Designing an antibody Fv against a polyketide cyclase

The target is a polyketide cyclase from Gammaproteobacteria, possibly one domain of a longer protein.

Target sequence: MITISLTKSINASADDVHSALLEHDQLGRFFNGSFSVKQPAKCTSGVGLIREITMRGEKFCEEVIAVTQRCIHYRIIGNKPLKNHYGSIHVIDSSDGCKINYLITCQALWWQPSFIVKKIINQDISHGLTKLAEHFNGRSINSSRD

Starting Fv: VH: QVQLQESGPGLVKPSETLSLTCTVSGGSISSSHIIWGWIRQPPGKGLEWIGSIYESGSTHYNPSLKSRVTISVDTSKNQFSLKMNSMTAADTAVYYCARGDPIEGDGYSILFEPTFVYWGQGTLVTVSS VL: QSALTQPPSVSGAPGQRVAISCTGSSADIGAGNYVHWYQQLPRTAPKLLIYGNSKRASGVPDRFSGSQSGTSASLVITGLQPEDEADYFCQSVGADLEEIVFGTGTKVTVL

This is the structural model for those sequences.
Amino acid sequence: MITISLTKSINASADDVHSALLEHDQLGRFFNGSFSVKQPAKCTSGVGLIREITMRGEKFCEEVIAVTQRCIHYRIIGNKPLKNHYGSIHVIDSSDGCKINYLITCQALWWQPSFIVKKIINQDISHGLTKLAEHFNGRSINSSRD
Amino acid sequence: QVQLQESGPGLVKPSETLSLTCTVSGGSISSSHIIWGWIRQPPGKGLEWIGSIYESGSTHYNPSLKSRVTISVDTSKNQFSLKMNSMTAADTAVYYCARGDPIEGDGYSILFEPTFVYWGQGTLVTVSS
Amino acid sequence: QSALTQPPSVSGAPGQRVAISCTGSSADIGAGNYVHWYQQLPRTAPKLLIYGNSKRASGVPDRFSGSQSGTSASLVITGLQPEDEADYFCQSVGADLEEIVFGTGTKVTVL
């Protein structure tokens, strides 16, 4: 069982950050990979959207399984490259903008070294969160100052 | 040089339990990322994977055999073993033990799918009254 | 029930080219599961020949090559030699990513 739990503070509103993370085909701005929508959501909430990802030379699909005002829950369809994968992103208001709580649970394939797989996932998500924060912190600096 | 040797009975009666042992020399059974497997071959037929044990811990079995197979490790003797219950004539085969080494792959697939680099010479097990 | 299908036999004269297919599905080979190949000489244990679709194991002659396309993998022997007469098996993991699966096997006969 691999568990990744990361937090990141962002100088932007929770609504703006949550909305940016719902732009599924533009996530390549933050996360290192190519993202496209393979199947649109079946309802206005965004649930059922399938996105195709090419990352580190591997192609796989993710399904959005729940969307709330401040949360996004998703999973890899099938068990490759990761088994029993689940992802959860919570965007929480804070005094200086918002904070992201990012949770991933999964299993490596049984012949793979779990600690290396965990390290790679942690690196990819942490890097993506840093780029997401840079995207908004630059905007926040440029767009409004009292 | 890593070598593997199967040992156990050549004859088993129907409904009885087969016990085979694979003795490993020239390497440690506790080595990281090593896959230790049992594969069988009925006379004149193809190879069938029975199961494997990974890093002396997690076991993985052929779904069609899973209910009657147990693979275990004895680190003090540098051995791993196969126990197969409820033997029938259809289980008559040459039984091989094998070692799969980690081979570096790409991306999130850090290692290639399991391979079997070292094989024992095989032992014929006949199931007969 | 996951099986990799190979032709039961192929034959060729010395010096000729033979090819052995290993057919899976869109959920295994077609999903990027790597394929390995073993040579089994008469009355011997199998020996690893090709791994990772196309890489030759140590000591394997250049006349052996492997490839993968679509839902199939292929082993090619060029310059066929009498000592190449053997059974050849492909191996991968199944669509469930738990089961190790061998192909049905191909007997190569040198005429």

Numbering runs sequentially along each chain, rather than following an antibody scheme. Binder residues carry VH or VL, and unlabelled residues belong to the target. The site includes a loop from Q107 to P113, with tryptophans W110 and W111, and a helix bearing F115, I116, V117 and I120. Nearby lie R56, E58 and a mostly polar loop from G78 to N84.

Every structure and binding effect here is computed, not measured. Each round is compared with the baseline, the best design so far.

In round 1, with VH F112Y, the binder is predicted to grip the target better. This CDR-H3 residue makes a backbone hydrogen bond to W111 both before and after. The added hydroxyl finds no evident partner, so the contacts leave the gain unexplained. The tyrosine enters the baseline.

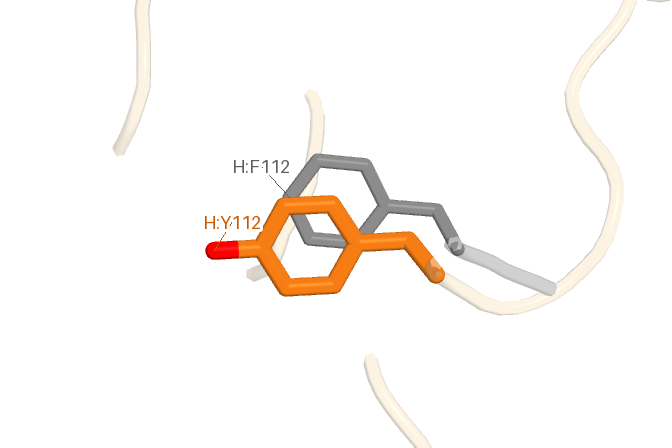
VH F112Y in the close-up colours of gray for the old side chain, orange for the new and blue for the target, which here has no residue near enough to draw. Each close-up shows one of several predicted models, with close polar atoms joined by dashes; only those that persist from model to model count as bonds in the text.

In round 2, once VH G107P + VL E98K is made, the modelled interaction is strengthened. In CDR-H3, the glycine grazes R56, E58 and I120, and the proline only I120. In CDR-L3, the lysine gives up the glutamate's salt bridge with K83 but keeps the backbone hydrogen bond to W110. The pose shifts, bringing VH I35 against W111 and VH L111 against I120. Proline may stiffen its loop, but neither change can be credited alone. Both are carried forward.

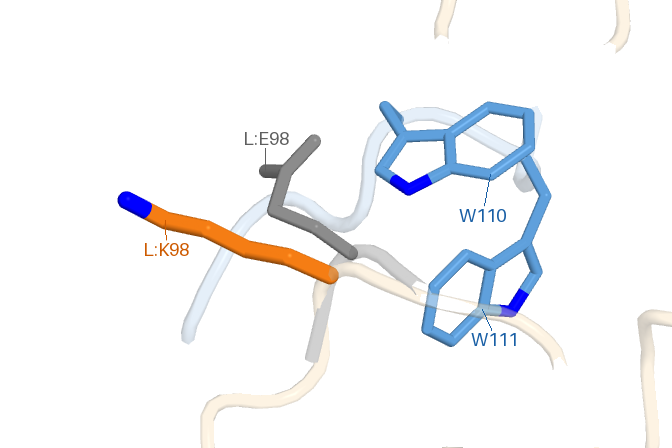
VL E98K beside W110 and W111, with the old binder laid onto the new pose.

In round 3, in silico, VL K98D should lower affinity considerably. Aspartate loses the backbone hydrogen bond to W110 and hardly reaches that residue. Glutamate and lysine both make the bond despite their opposite charges, so the short aspartate may disturb the loop's shape. The lysine stays.

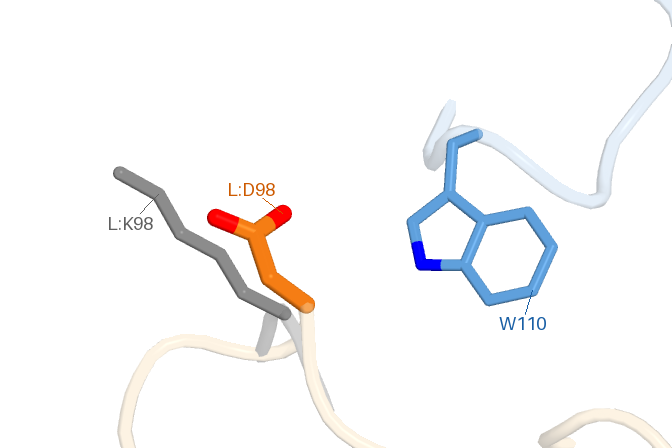
VL K98D beside W110, with the old binder laid onto the new pose.

In round 4, with VH Y112A, the predicted grip is weaker. In the current pose the tyrosine only brushes R56 and E58. Alanine makes a backbone hydrogen bond to W111, but VH I110 loses its packing on I116. A ring at this position may help support CDR-H3, and the baseline retains it.

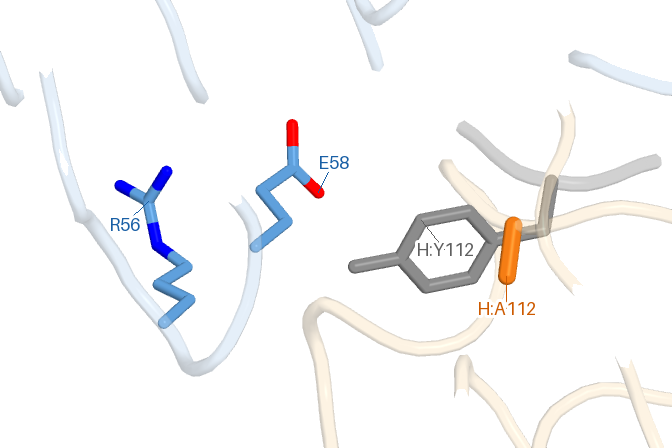
VH Y112A with R56 and E58.

In round 5, once VL A31S + VL S54K is made, the computed interaction is badly undermined. The CDR-L1 alanine has a backbone-to-backbone hydrogen bond with N79, and the CDR-L2 serine lies just within reach of E58. Neither replacement holds a steady contact, although lysine could in principle pair with E58. The blame cannot be divided, and both are dropped.

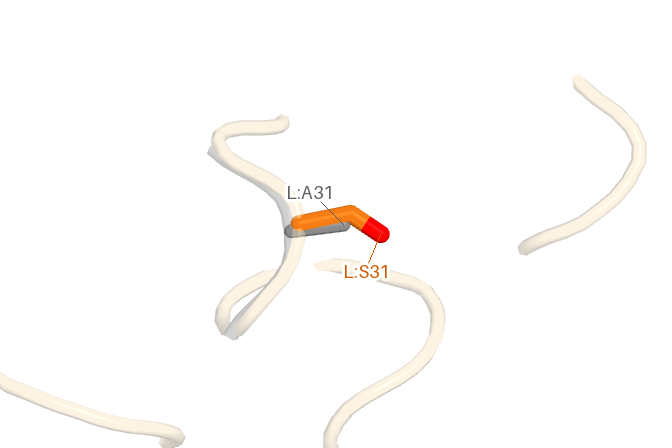
VL A31S, with the old binder laid onto the new pose and no target residue near enough to draw.

In round 6, VH Y108E should greatly reduce affinity in silico. This CDR-H3 tyrosine packs against R56 and I120. Glutamate touches both and adds a salt bridge with R56, while VL K55 loses its hydrogen bond to the R56 backbone. An exposed charge pair probably cannot replace a broad ring lying against arginine and isoleucine. The baseline is unchanged.

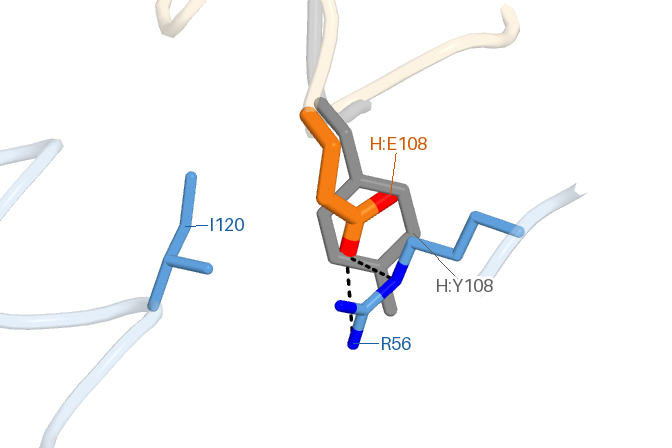
VH Y108E with R56 and I120.

In round 7, with VH S52K + VH Y108I, the binder is predicted to hold the target far less well. Beforehand, the CDR-H2 serine sits against W110 and the tyrosine against R56 and I120. The variant cannot be placed reliably, so its contacts are unknown. A long, charged lysine might crowd W110, but losing the ring could matter too. Neither change is kept.

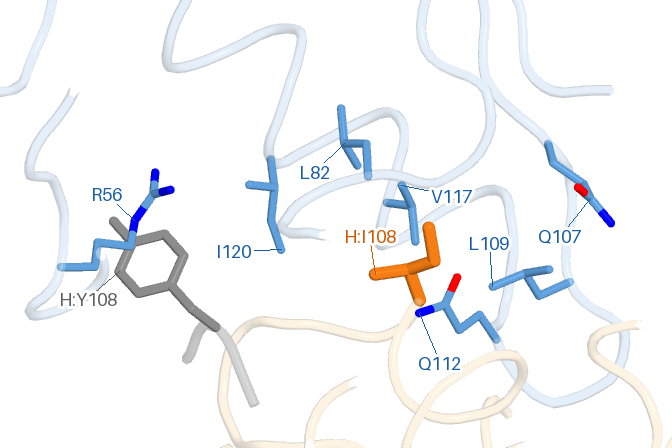
VH Y108I laid onto the earlier design's pose, near target residues including R56, V117 and I120.

In round 8, once VL N53T is made, the predicted interaction is weakened. The CDR-L2 asparagine lightly touches E58 and K80, whereas threonine has no lasting contact, and framework residue VL Q68 loses its hydrogen bond to K80. The shorter, branched side chain may fit this polar edge less well. Asparagine remains.

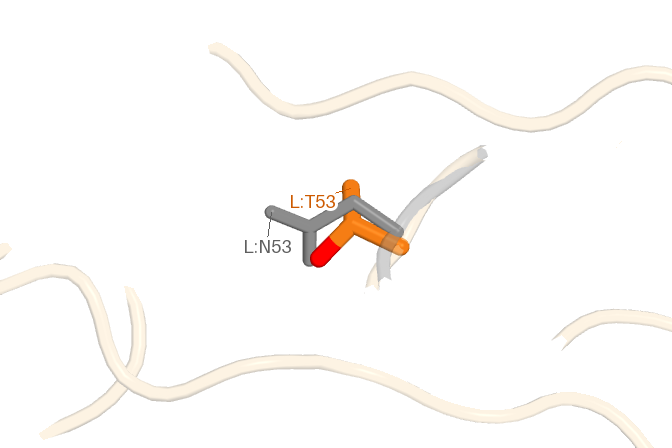
VL N53T, with the old binder laid onto the new pose and no target residue within drawing range.

In round 9, the calculations suggest that VL L97F should raise affinity. In CDR-L3, leucine packs against K83 and L109. Phenylalanine keeps these contacts, extends to N79, Q107 and W111, and makes a backbone hydrogen bond to W110. Elsewhere, VH E113 gains a salt bridge with K83 and VL Y34 a hydrogen bond to E58. The larger ring seems to fill the space between two target loops more fully. This becomes the baseline.

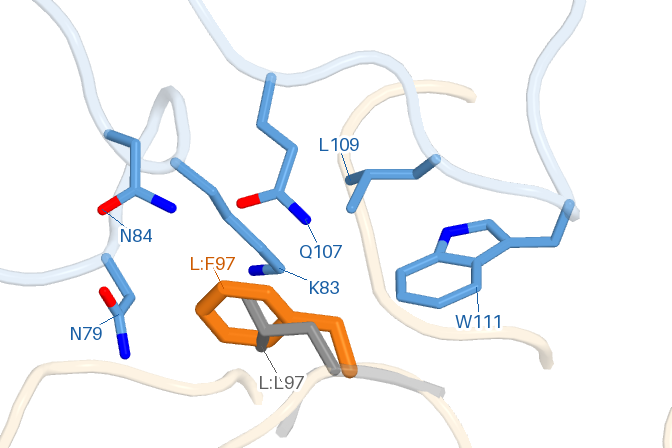
VL L97F among N79, K83, N84, Q107, L109 and W111.

In round 10, with VL I100V, the modelled grip is much weaker. Both side chains pack against W110 from CDR-L3, but VL K98 loses its backbone hydrogen bond to that tryptophan. Removing a single methyl group may be enough to loosen a close fit. Isoleucine stays.

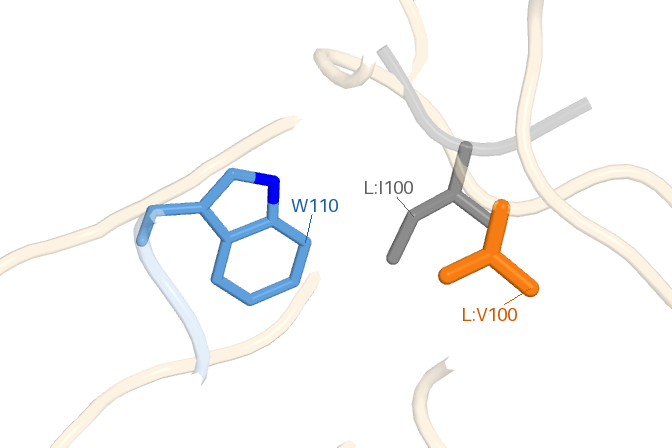
VL I100V against W110.

In round 11, once VL A31V is made, the predicted interaction suffers severely. The backbone bond with N79 disappears, as it does in the serine variant. VH W49 and VH S52 also leave W110, and the bridge from VH E113 to K83 breaks. Perhaps a side chain larger than alanine keeps CDR-L1 from approaching closely. The change is discarded.

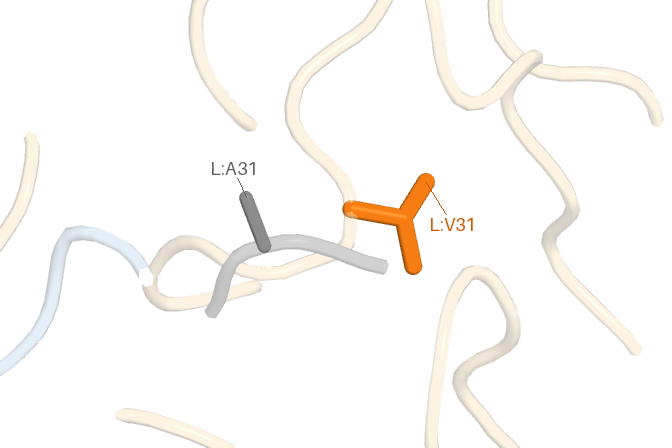
VL A31V, with the old binder laid onto the new pose and no target residue close enough to show.

In round 12, in silico, VL I100W should cut affinity sharply. Isoleucine rests against W110, but the tryptophan variant yields no trustworthy pose. Taken with the valine result, this suggests a space that tolerates neither less bulk nor much more. The baseline stands.

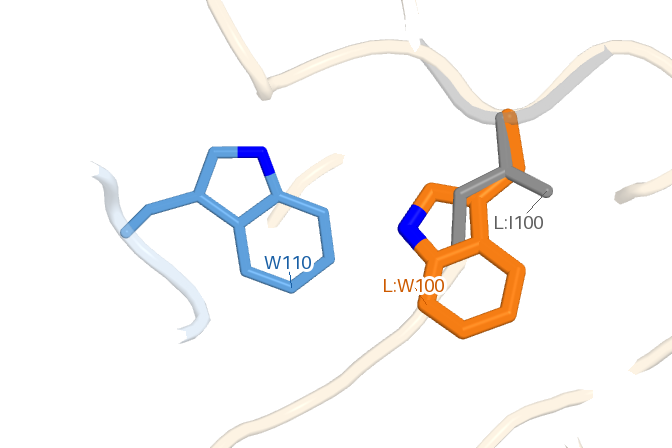
VL I100W beside W110, with the variant laid onto the earlier design's pose.

In round 13, with VH I35R, the computed grip is far poorer. This CDR-H1 isoleucine packs against both W110 and W111, while arginine only skims W111. VH S52 loses contact with W110, and VH Y54 with W111. A long, charged side chain probably disrupts this hydrophobic cluster, and it is not adopted.

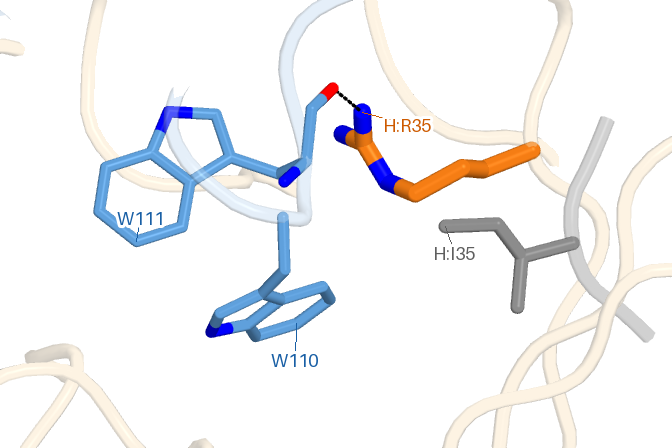
VH I35R with W110 and W111.

In round 14, once VH I35L + VH Y108R is made, the modelled interaction is greatly weakened. Leucine keeps W110 but loses W111. Arginine forms a salt bridge with D124, yet leaves I120 and brings its positive charge close to R56. Either the altered branching or the repulsion could be responsible, and both changes are set aside.

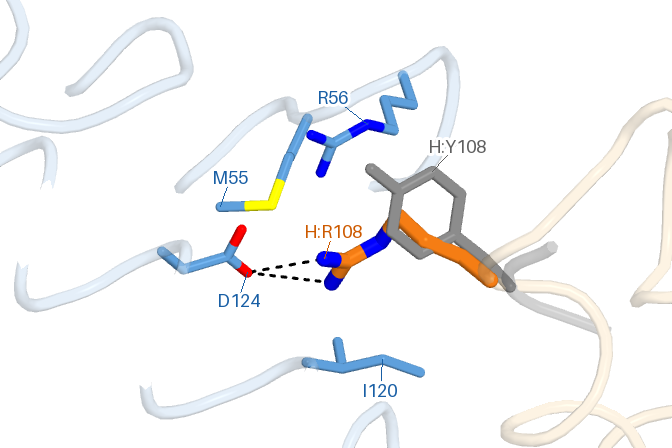
VH Y108R with M55, R56, I120 and D124.

The best design is therefore the one from round 9, carrying VH G107P + VH F112Y + VL E98K + VL L97F. It has a confidently modelled interface and is predicted to bind far better than the starting Fv.

Final Fv: VH: QVQLQESGPGLVKPSETLSLTCTVSGGSISSSHIIWGWIRQPPGKGLEWIGSIYESGSTHYNPSLKSRVTISVDTSKNQFSLKMNSMTAADTAVYYCARGDPIEGDPYSILYEPTFVYWGQGTLVTVSS VL: QSALTQPPSVSGAPGQRVAISCTGSSADIGAGNYVHWYQQLPRTAPKLLIYGNSKRASGVPDRFSGSQSGTSASLVITGLQPEDEADYFCQSVGADFKEIVFGTGTKVTVL

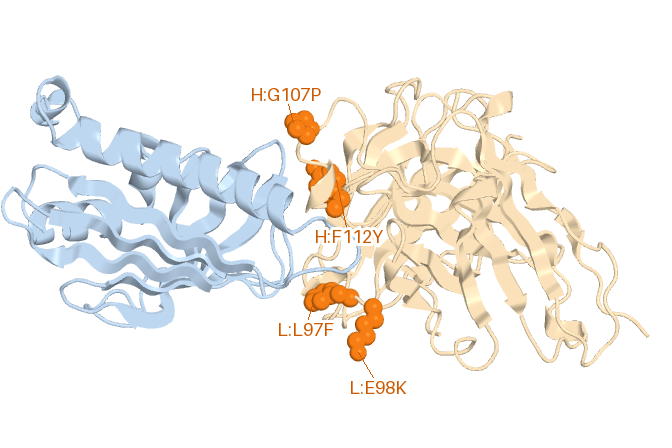
The final complex, with the target pale blue, the binder pale orange and side chains that differ from the start as orange spheres.

For this target, the predictions favor a closely fitted, largely hydrophobic cradle for W110 and W111. Isoleucine suits VH 35 and VL 100, accompanied by VH W49, VH S52, VH Y54 and VH H60. VH H33, VH I110 and VH L111 cover P113 and the helix. Aromatic rings are preferred at VL 97 between the target loops, at VH 108 against R56 and I120, and at VH 112. The polar edge favors a small alanine at VL 31 and asparagine at VL 53, while lysine at VL 98 does much better than aspartate.

The predictions argue against resizing VL 100, enlarging VL 31, placing a charge at VH 35, or trading the VH 108 ring for a salt bridge. Here, a close fit is expected to count for more than an extra charge pair.